User: The target is a NosL family protein from Campylobacterota: MYRIILGSLLLTAVLFASGSGQTVLAKKGEKIVKTLCESSKLPSSQESIEVLMQKIKDSKACPPLSKNKLKAVAYYLKEGSSESHISHIDVPKDAKCPVCGMFVSKYPKWTTMMEHDGKSYYFDGVKDMMKYYIFDGDFVYDRTHITQMKVSDYYTLEAIPAKEAFYVLDSDVFGPMGRELIPFKSLKSAKNFSADHNGRSIVRFDEITDSMLMKLDGLGQ
The starting design is a 90-residue minibinder: MEEFLRKLKEFFQELLQVMKEEGGYTSEAQKKDDEFLEYARSQGVSNDDYFDVLEMFIVLVIGDLDMDLSEEFVEAQIDWLVEQMRQRLQ

Here is the predicted structure of the unmutated complex.
């Protein structure tokens, strides 16, 4: 007579795949609530996302929000921000920039990173990360395999998604490799920096060009 | 004050249109913003108040630029922003 040994699979409820998109939405929802909403008027998080979205709308705690933004706020109220403290880019002590060859840990203020093909790469500034991204003749890898890119907010050192940052050009602040793109989490921070440091242009990730990078190196002008 | 707030509403309407055409807060949007900032300064509006309400605008509209939102909905959003500035200026 054979006794069935119950293998406990109770632990695999971790469900890492189910949580990734929700964490991003909850972080977006936190930004919306902190910037736009009267948090004391917001409903409690007992309901389904759809019901909570309607309760948020009816509360009038926020301005008129699009459906996408109502969803983000609902995720924030239900899950909270799982990471409420500032996260920095963690740089291995011996990491070298694949563009300039310098030790990245020497310049923690300027750290950027990219992950592709299951491996992390670190850079000593936005300029070098963007060279690695744009110059596919010099840096050969499949750009469709990029899984993240992060920059460090100039004031706080917070790791922010590179595609969500505001970049100040033409300031009086130099990075380790000279002229730089200075990254900020918010437009407000970028505008304050521009006022303090003679910054004239704010650009987004998708506006950064190879000619901009060459100009930052003193080429092509 | 009422003249400034009326022009602020027009500014947000124009800035939103530029951002929709350009796909975000690009150099053309920044040019319009910088021009209005100079006017706002001439009216005694502090950088802090201007940048705070501008941040509210960005957070409110970013990610929605390609959506077909009604004119009434968008006007309600802009009216809310103008009211935030009014409250700051008293």
């Amino acid at each position: 007579m054979y006794r069935i040994i119950l293998g406990s699979l109770l632990l695999t409820a971790v469900l890492f795949a189910s949580g990734s998109g929700q964490t991003v939405l909850a972080k977006k929802g936190e930004k919306i609530v902190k910037t736009l909403c009267e948090s004391s008027k917001l409903p409690s998080s007992q309901e389904s996302i759809e019901v909570l979205m309607q309760k948020i709308k009816d509360s009038k705690a926020c301005p008129p929000l699009s459906k996408n933004k109502l969803k983000a706020v609902a995720y924030y109220l239900k899950e909270g921000s799982s990471e409420s403290h500032i996260s920095h880019i963690d740089v291995p002590k011996d990491a070298k920039c694949p563009v300039c060859g310098m030790f990245v840990s020497k310049y923690p203020k300027w750290t950027t990173m990219m992950e592709h093909d299951g491996k992390s790469y670190y850079f000593d500034g936005v300029k070098d990360m963007m060279k690695y991204y744009i110059f596919d003749g010099d840096f050969v890898y499949d750009r469709t395999h990029i899984t993240q890119m992060k920059v460090s907010d100039y004031y706080t050192l917070e790791a922010i998604p590179a595609k969500e940052a505001f970049y100040v050009l033409d300031s009086d602040v130099f990075g380790p490799m000279g002229r730089e793109l200075i990254p900020f989490k918010s437009l407000k921070s970028a505008k304050n920096f521009s006022a303090d440091h003679n910054g004239r242009s704010i650009v987004r990730f998708d506006e950064i060009t190879d000619s901009m990078l060459m100009k930052l190196d003193g080429l092509g002008q | 004050m009422e003249e400034f707030l009326r022009k602020l509403k027009e500014f947000f309407q124009e800035l939103l249109q530029v951002m929709k055409e350009e796909g975000g807060y690009t150099s053309e949007a920044q040019k319009k913003d910088d021009e209005f900032l100079e006017y706002a300064r001439s009216q005694g509006v502090s950088n802090d108040d201007y940048f705070d309400v501008l941040e509210m605008f960005i957070v409110l509209v970013i990610g929605d630029l390609d959506m077909d939102l009604s004119e009434e909905f968008v006007e309600a959003q802009i009216d809310w922003l103008v009211e935030q500035m009014r409250q700051r200026l008293q």
How does it sit?

Advisor: The binder's helix 3 lies across target Leu187, Lys188 and a patch around Leu36. Helix 2 meets target Lys191 and Ile202, while helix 4 covers the target's Pro63 to Ser66 loop. Structures and outcomes here all come from prediction, with nothing measured in a lab.

User: Do Leu60→Asp and Phe73→Trp make it a weaker binder?

Advisor: Yes, far weaker in prediction, so the start remains the baseline. Binder Leu60 originally rests on target Leu36 and Pro63 in helix 3, and Phe73 on the target loop in helix 4. The variant has no reliable placement. Burying a charge or enlarging the ring could each be responsible.

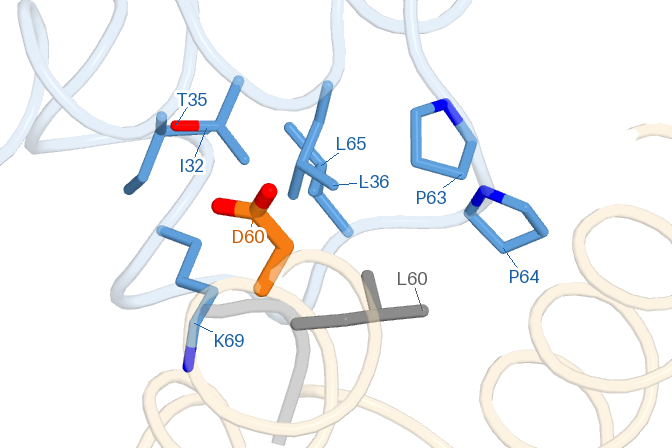
Leu60→Asp overlaid on the earlier pose near target Leu36, Pro63 and Lys69, with old side chains gray, new ones orange and target residues blue. In every panel, a dashed line is a polar contact in that particular model; only those that persist from model to model count as bonds in the text.

User: Would you expect Gln30→Leu with Asp52→Glu to help engagement?

Advisor: No, predicted engagement seems unaffected, and the baseline stays. In helix 2, leucine still touches target Ile202 but loses glutamine's hydrogen bond to its backbone. In helix 3, Glu52 preserves the salt bridge to target Lys188. That hydrogen bond appears dispensable here.

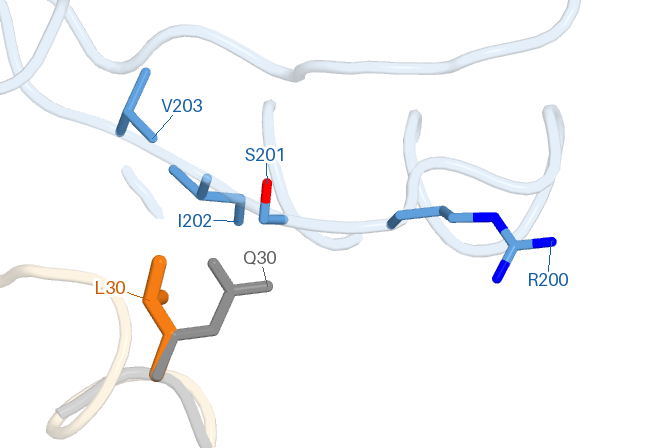
Gln30→Leu beside target Ser201 and Ile202.

User: Does the Leu60→Val, Val61→Arg design bind better or worse than the baseline?

Advisor: Worse; predicted binding drops, so neither is kept. The shorter Val60 holds target Leu36 but loses Pro63 and the backbone hydrogen bond to target Lys69. Binder position 61 only grazes that lysine either way. Lost reach may matter, as may the added positive charge.

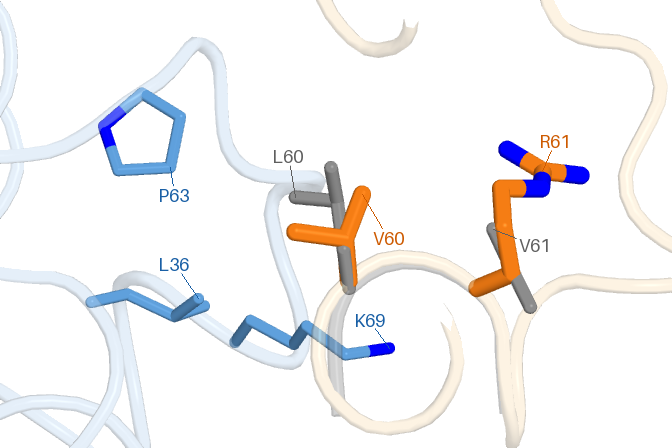
Leu60→Val and Val61→Arg near target Leu36, Pro63 and Lys69, with the old binder overlaid on the new pose.

User: If the binder carried Met56→Ile and Phe73→Tyr, would binding get stronger?

Advisor: No, it is predicted to weaken sharply, and both are dropped. Binder Met56 normally meets target Leu36 from helix 3, and Phe73 covers target Pro64, Leu65 and Ser66. Branching or an added hydroxyl might fit poorly, but no dependable pose emerges to show which.

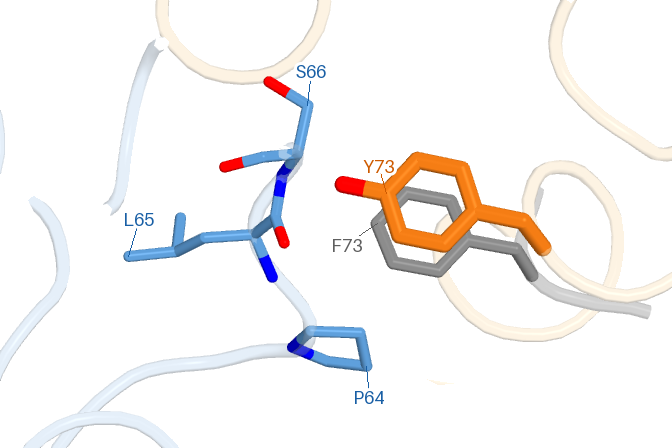
Phe73→Tyr by target Pro64, Leu65 and Ser66.

User: Does Ile62→Glu weaken binding?

Advisor: Not weaker; stronger, in fact, by prediction, and it becomes the baseline. This binder loop position keeps its backbone hydrogen bond to target Lys69 and adds a salt bridge to target Arg204. An acid plausibly suits these basic surroundings, although binder Glu55 loses its pairing with target Lys31.

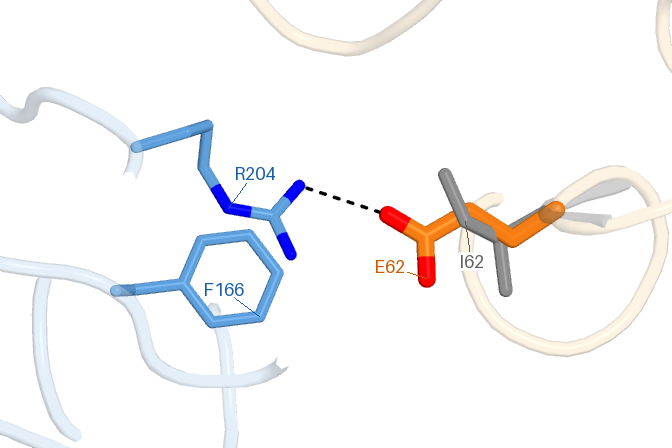
Ile62→Glu near target Phe166 and Arg204.

User: Should Phe51→Asp help the binder engage?

Advisor: No, it should hinder engagement in the model, so Phe51 stays. Its ring, in helix 3, lies against target Lys188, Lys191 and Asn192. Aspartate contacts only Lys191, forming a salt bridge while binder Asp34 loses its own. Trading one acid for another probably cannot repay the lost packing.

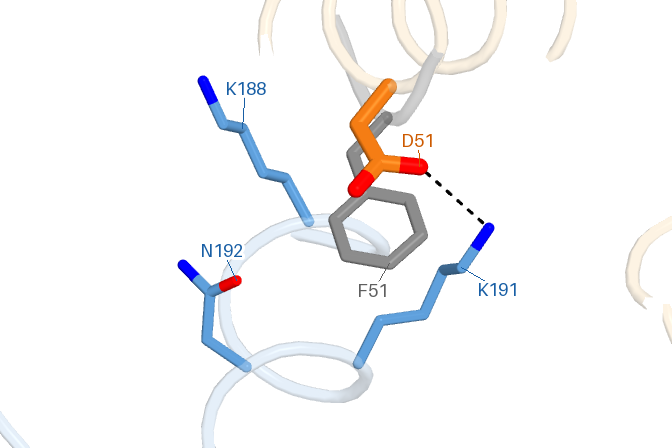
Phe51→Asp beside target Lys188, Lys191 and Asn192.

User: Is binding better or worse with Asp48→Glu and Ile58→Val?

Advisor: Better; predicted binding improves, and both helix 3 substitutions join the baseline. Position 48 goes from brushing target Asn192 to no lasting contact, while Val58 still meets target Leu187. Binder Tyr25 gains a backbone hydrogen bond to target Arg204, and binder Leu54 reaches target Lys191. The helix may settle more snugly, but neither substitution can be credited alone.

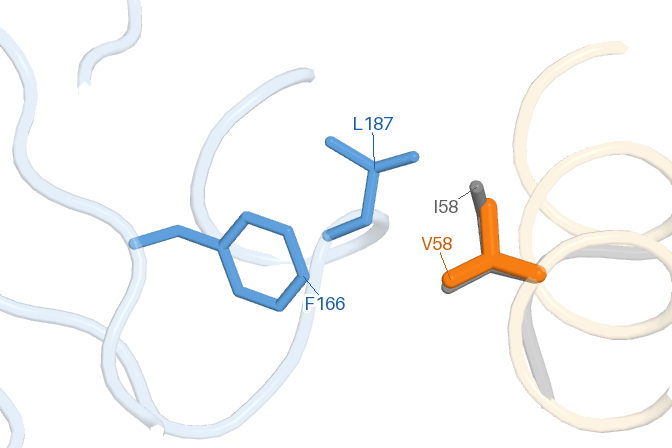
Ile58→Val near target Phe166 and Leu187.

User: Would Glu55→Tyr strengthen binding?

Advisor: No, modelled binding weakens instead, so Glu55 remains. From helix 3, this glutamate hydrogen-bonds to the backbone of target Leu187 and Lys188, where a helix begins and exposed amides welcome a carboxylate. Tyrosine rests on target Thr35 instead and the binder shifts, suggesting a lost anchor.

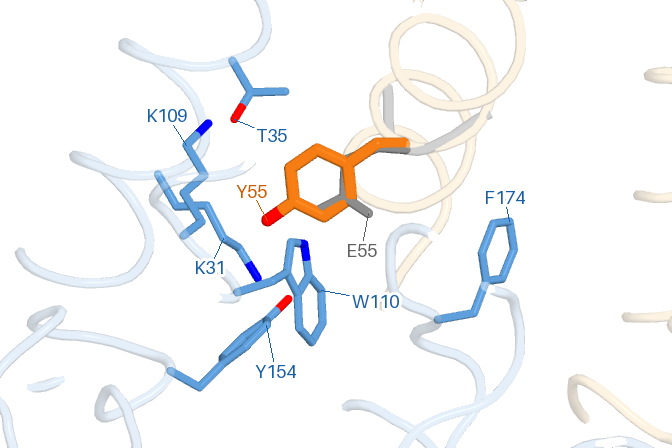
Glu55→Tyr with target Lys31, Thr35, Lys109 and Trp110, the old binder overlaid on the new pose.

User: Do Phe51→Met and Glu55→Arg make a weaker binder?

Advisor: Yes, weaker in prediction, and the baseline holds. Met51 lets go of target Lys191 and Asn192, while Arg55 gives up the backbone bonds and merely skims target Thr35. The binder moves, costing its Tyr25 several contacts. Arginine cannot accept those bonds, though either substitution could contribute.

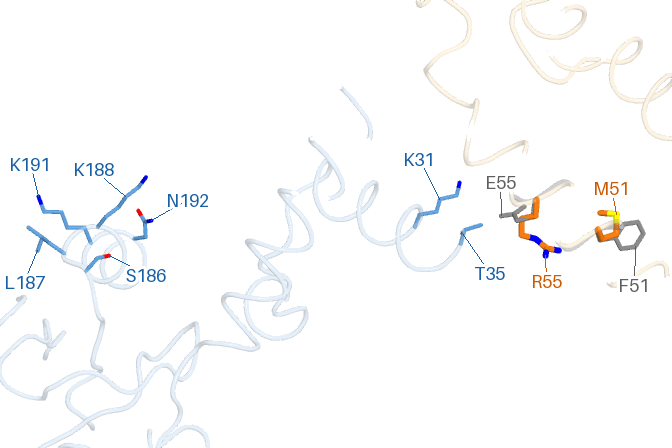
Glu55→Arg and Phe51→Met near target Thr35, Leu187, Lys188 and Lys191.

User: Would Asp52→Pro with Glu55→Asp help engagement?

Advisor: No, computed engagement is much the same, and neither is adopted. Pro52 touches target Lys188 without the salt bridge. Asp55 retains the backbone bond to target Leu187, though not to Lys188. A shorter acid apparently still anchors the helix.

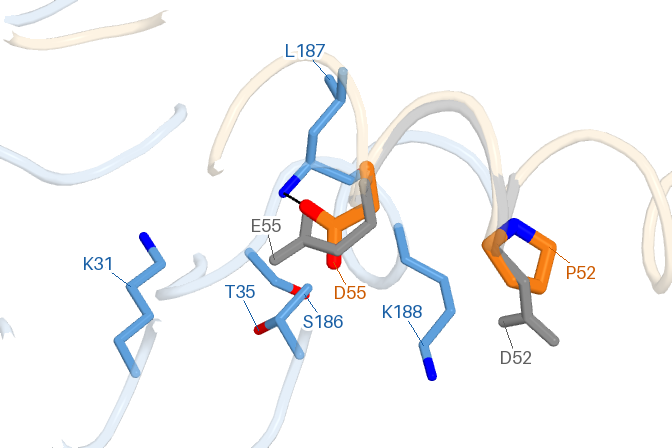
Glu55→Asp and Asp52→Pro beside target Leu187 and Lys188.

User: Does the Phe51→Leu, Glu55→Lys design bind better or worse?

Advisor: Worse; predicted binding falls, leaving the baseline unchanged. Leu51 finds no stable partner where the ring met target Lys191 and Asn192. Lys55 leaves the target backbone for Thr35, and the pose shifts. As with arginine, positive charge probably suits this site poorly, although position 51 changes too.

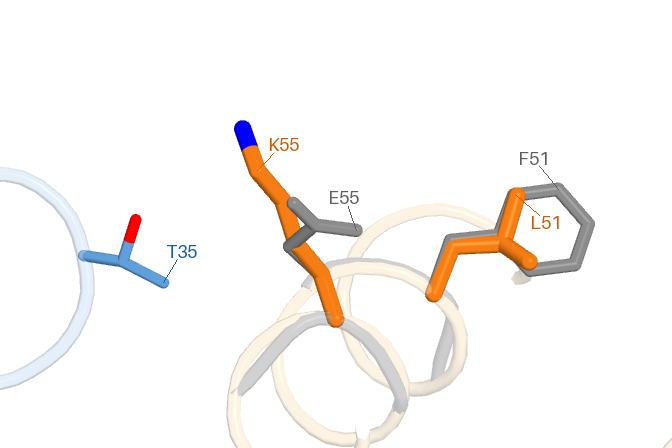
Glu55→Lys and Phe51→Leu with target Thr35, the old binder overlaid on the new pose.

User: If it carried Leu54→Met, would binding get stronger?

Advisor: No, predicted binding stays about level, so Leu54 is retained. Leucine sits against target Leu187 and Lys191 from helix 3, whereas methionine only brushes Leu187. A new hydrogen bond from binder Tyr25 to target Lys191 may compensate.

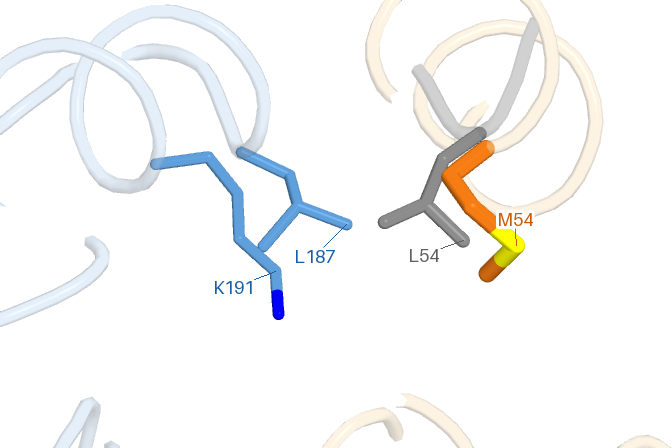
Leu54→Met beside target Leu187 and Lys191.

User: Do Glu55→His and Val59→Ile weaken the binder?

Advisor: Yes, the predicted loss is large, and both are discarded. His55 touches target Lys188 but lacks the backbone bonds. In helix 3, Ile59 adds target Lys31 to valine's contacts with Ile32, Thr35 and Leu36, while binder Val58 loses target Leu187. Extra bulk might compound the missing anchor.

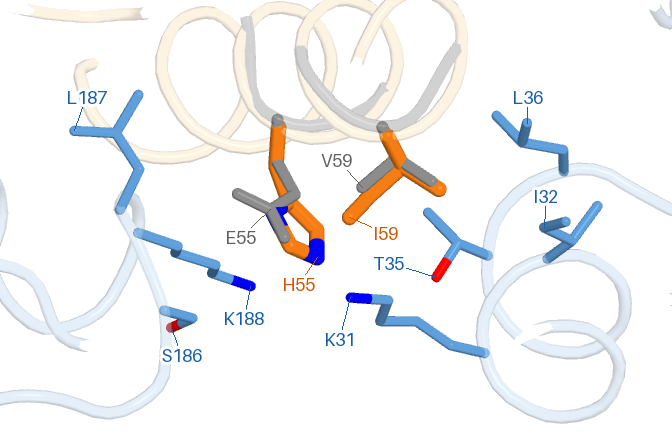
Val59→Ile and Glu55→His among target Lys31, Ile32, Thr35, Leu36 and Lys188.

User: Would you expect Asp52→Asn and Phe73→Leu to help?

Advisor: No, modelled engagement hardly changes, and the baseline stands. Asn52 swaps the salt bridge to target Lys188 for a hydrogen bond. Leu73 keeps target Pro64 and Leu65 and adds Ser66, so an aromatic ring seems unnecessary there.

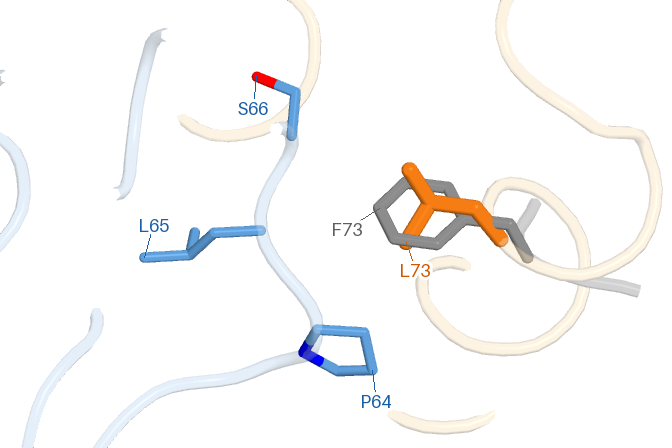
Phe73→Leu against target Pro64, Leu65 and Ser66.

User: Is Gln30→Asp with Lys32→Val better or worse than the baseline?

Advisor: Better; computed binding improves, making this the new baseline. Asp30 keeps the backbone bond to target Ile202 and adds a salt bridge to target Lys191. Binder position 32, also in helix 2, has no persistent contact before or after. The bridge is a plausible cause, but removing a positive charge could also help.

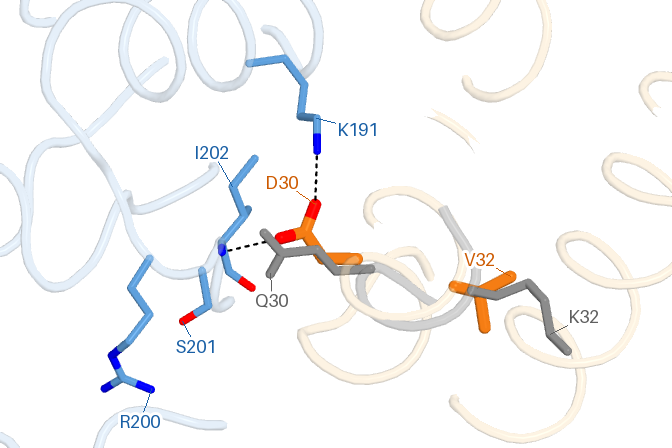
Gln30→Asp and Lys32→Val with target Lys191, Ser201 and Ile202.

User: Would Leu60→Pro and Met67→Arg strengthen binding?

Advisor: No, it is expected to weaken greatly, so neither is carried forward. Pro60 keeps target Leu36 but loses Pro63 and Lys69, and in the binder's loop Arg67 loses methionine's contact with target Ser66. Binder Val59 also leaves target Ile32 and Leu36, perhaps because proline distorts helix 3.

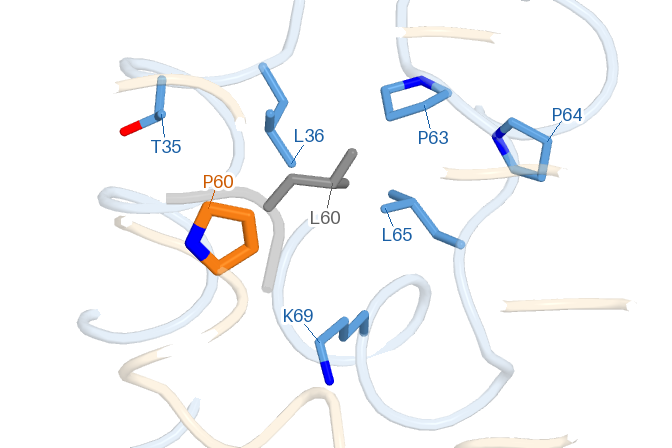
Leu60→Pro near target Leu36, Pro63 and Lys69.

User: Does Glu55→Met make it a weaker binder?

Advisor: Yes, weaker by prediction, so glutamate stays. Methionine still touches target Lys188 but makes no bonds to the backbone there, and binder Val58 loses target Leu187. Since the lengths are similar, the carboxylate is probably what matters.

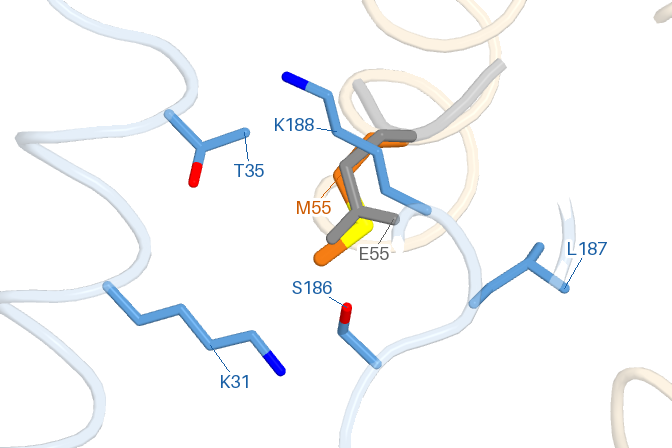
Glu55→Met beside target Leu187 and Lys188.

User: Which design is best overall, and what does this target want?

Advisor: The best carries Gln30→Asp, Lys32→Val, Asp48→Glu, Ile58→Val and Ile62→Glu, and is predicted to bind far better than the start.
Its sequence is: MEEFLRKLKEFFQELLQVMKEEGGYTSEADKVDDEFLEYARSQGVSNEDYFDVLEMFVVLVEGDLDMDLSEEFVEAQIDWLVEQMRQRLQ

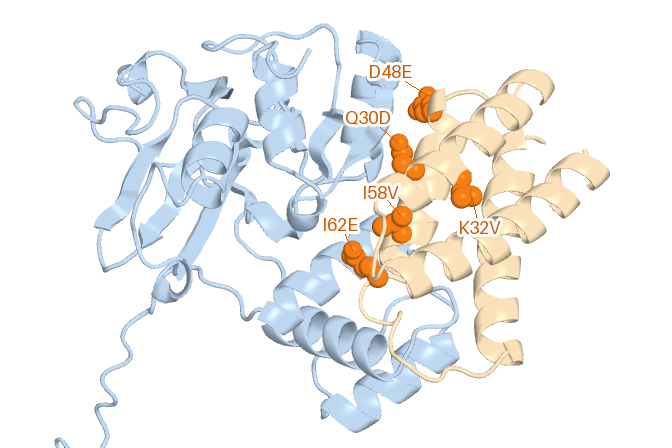
The whole final complex, target pale blue and binder pale orange, with side chains that differ from the start as orange spheres.

The predictions favor acids around a nonpolar center. Binder position 55 wants glutamate, or aspartate, against the backbone of target Leu187 and Lys188. Acids at binder positions 30, 33 and 34 surround target Lys191, and binder Glu62 pairs with target Lys31 in this design, having earlier reached Arg204. Binder position 52 seems tolerant.

For packing, they favor binder Phe51 over target Lys191 and Asn192, Leu54 and Val58 on target Leu187, and Met56, Val59 and Leu60 around target Leu36. Binder position 73 accepts phenylalanine or leucine against the target loop.

They argue against basic, aromatic or nonpolar residues at binder position 55, and against aspartate at 51. Replacing Leu60 or enlarging Phe73 also looks risky, though that evidence comes only from paired substitutions.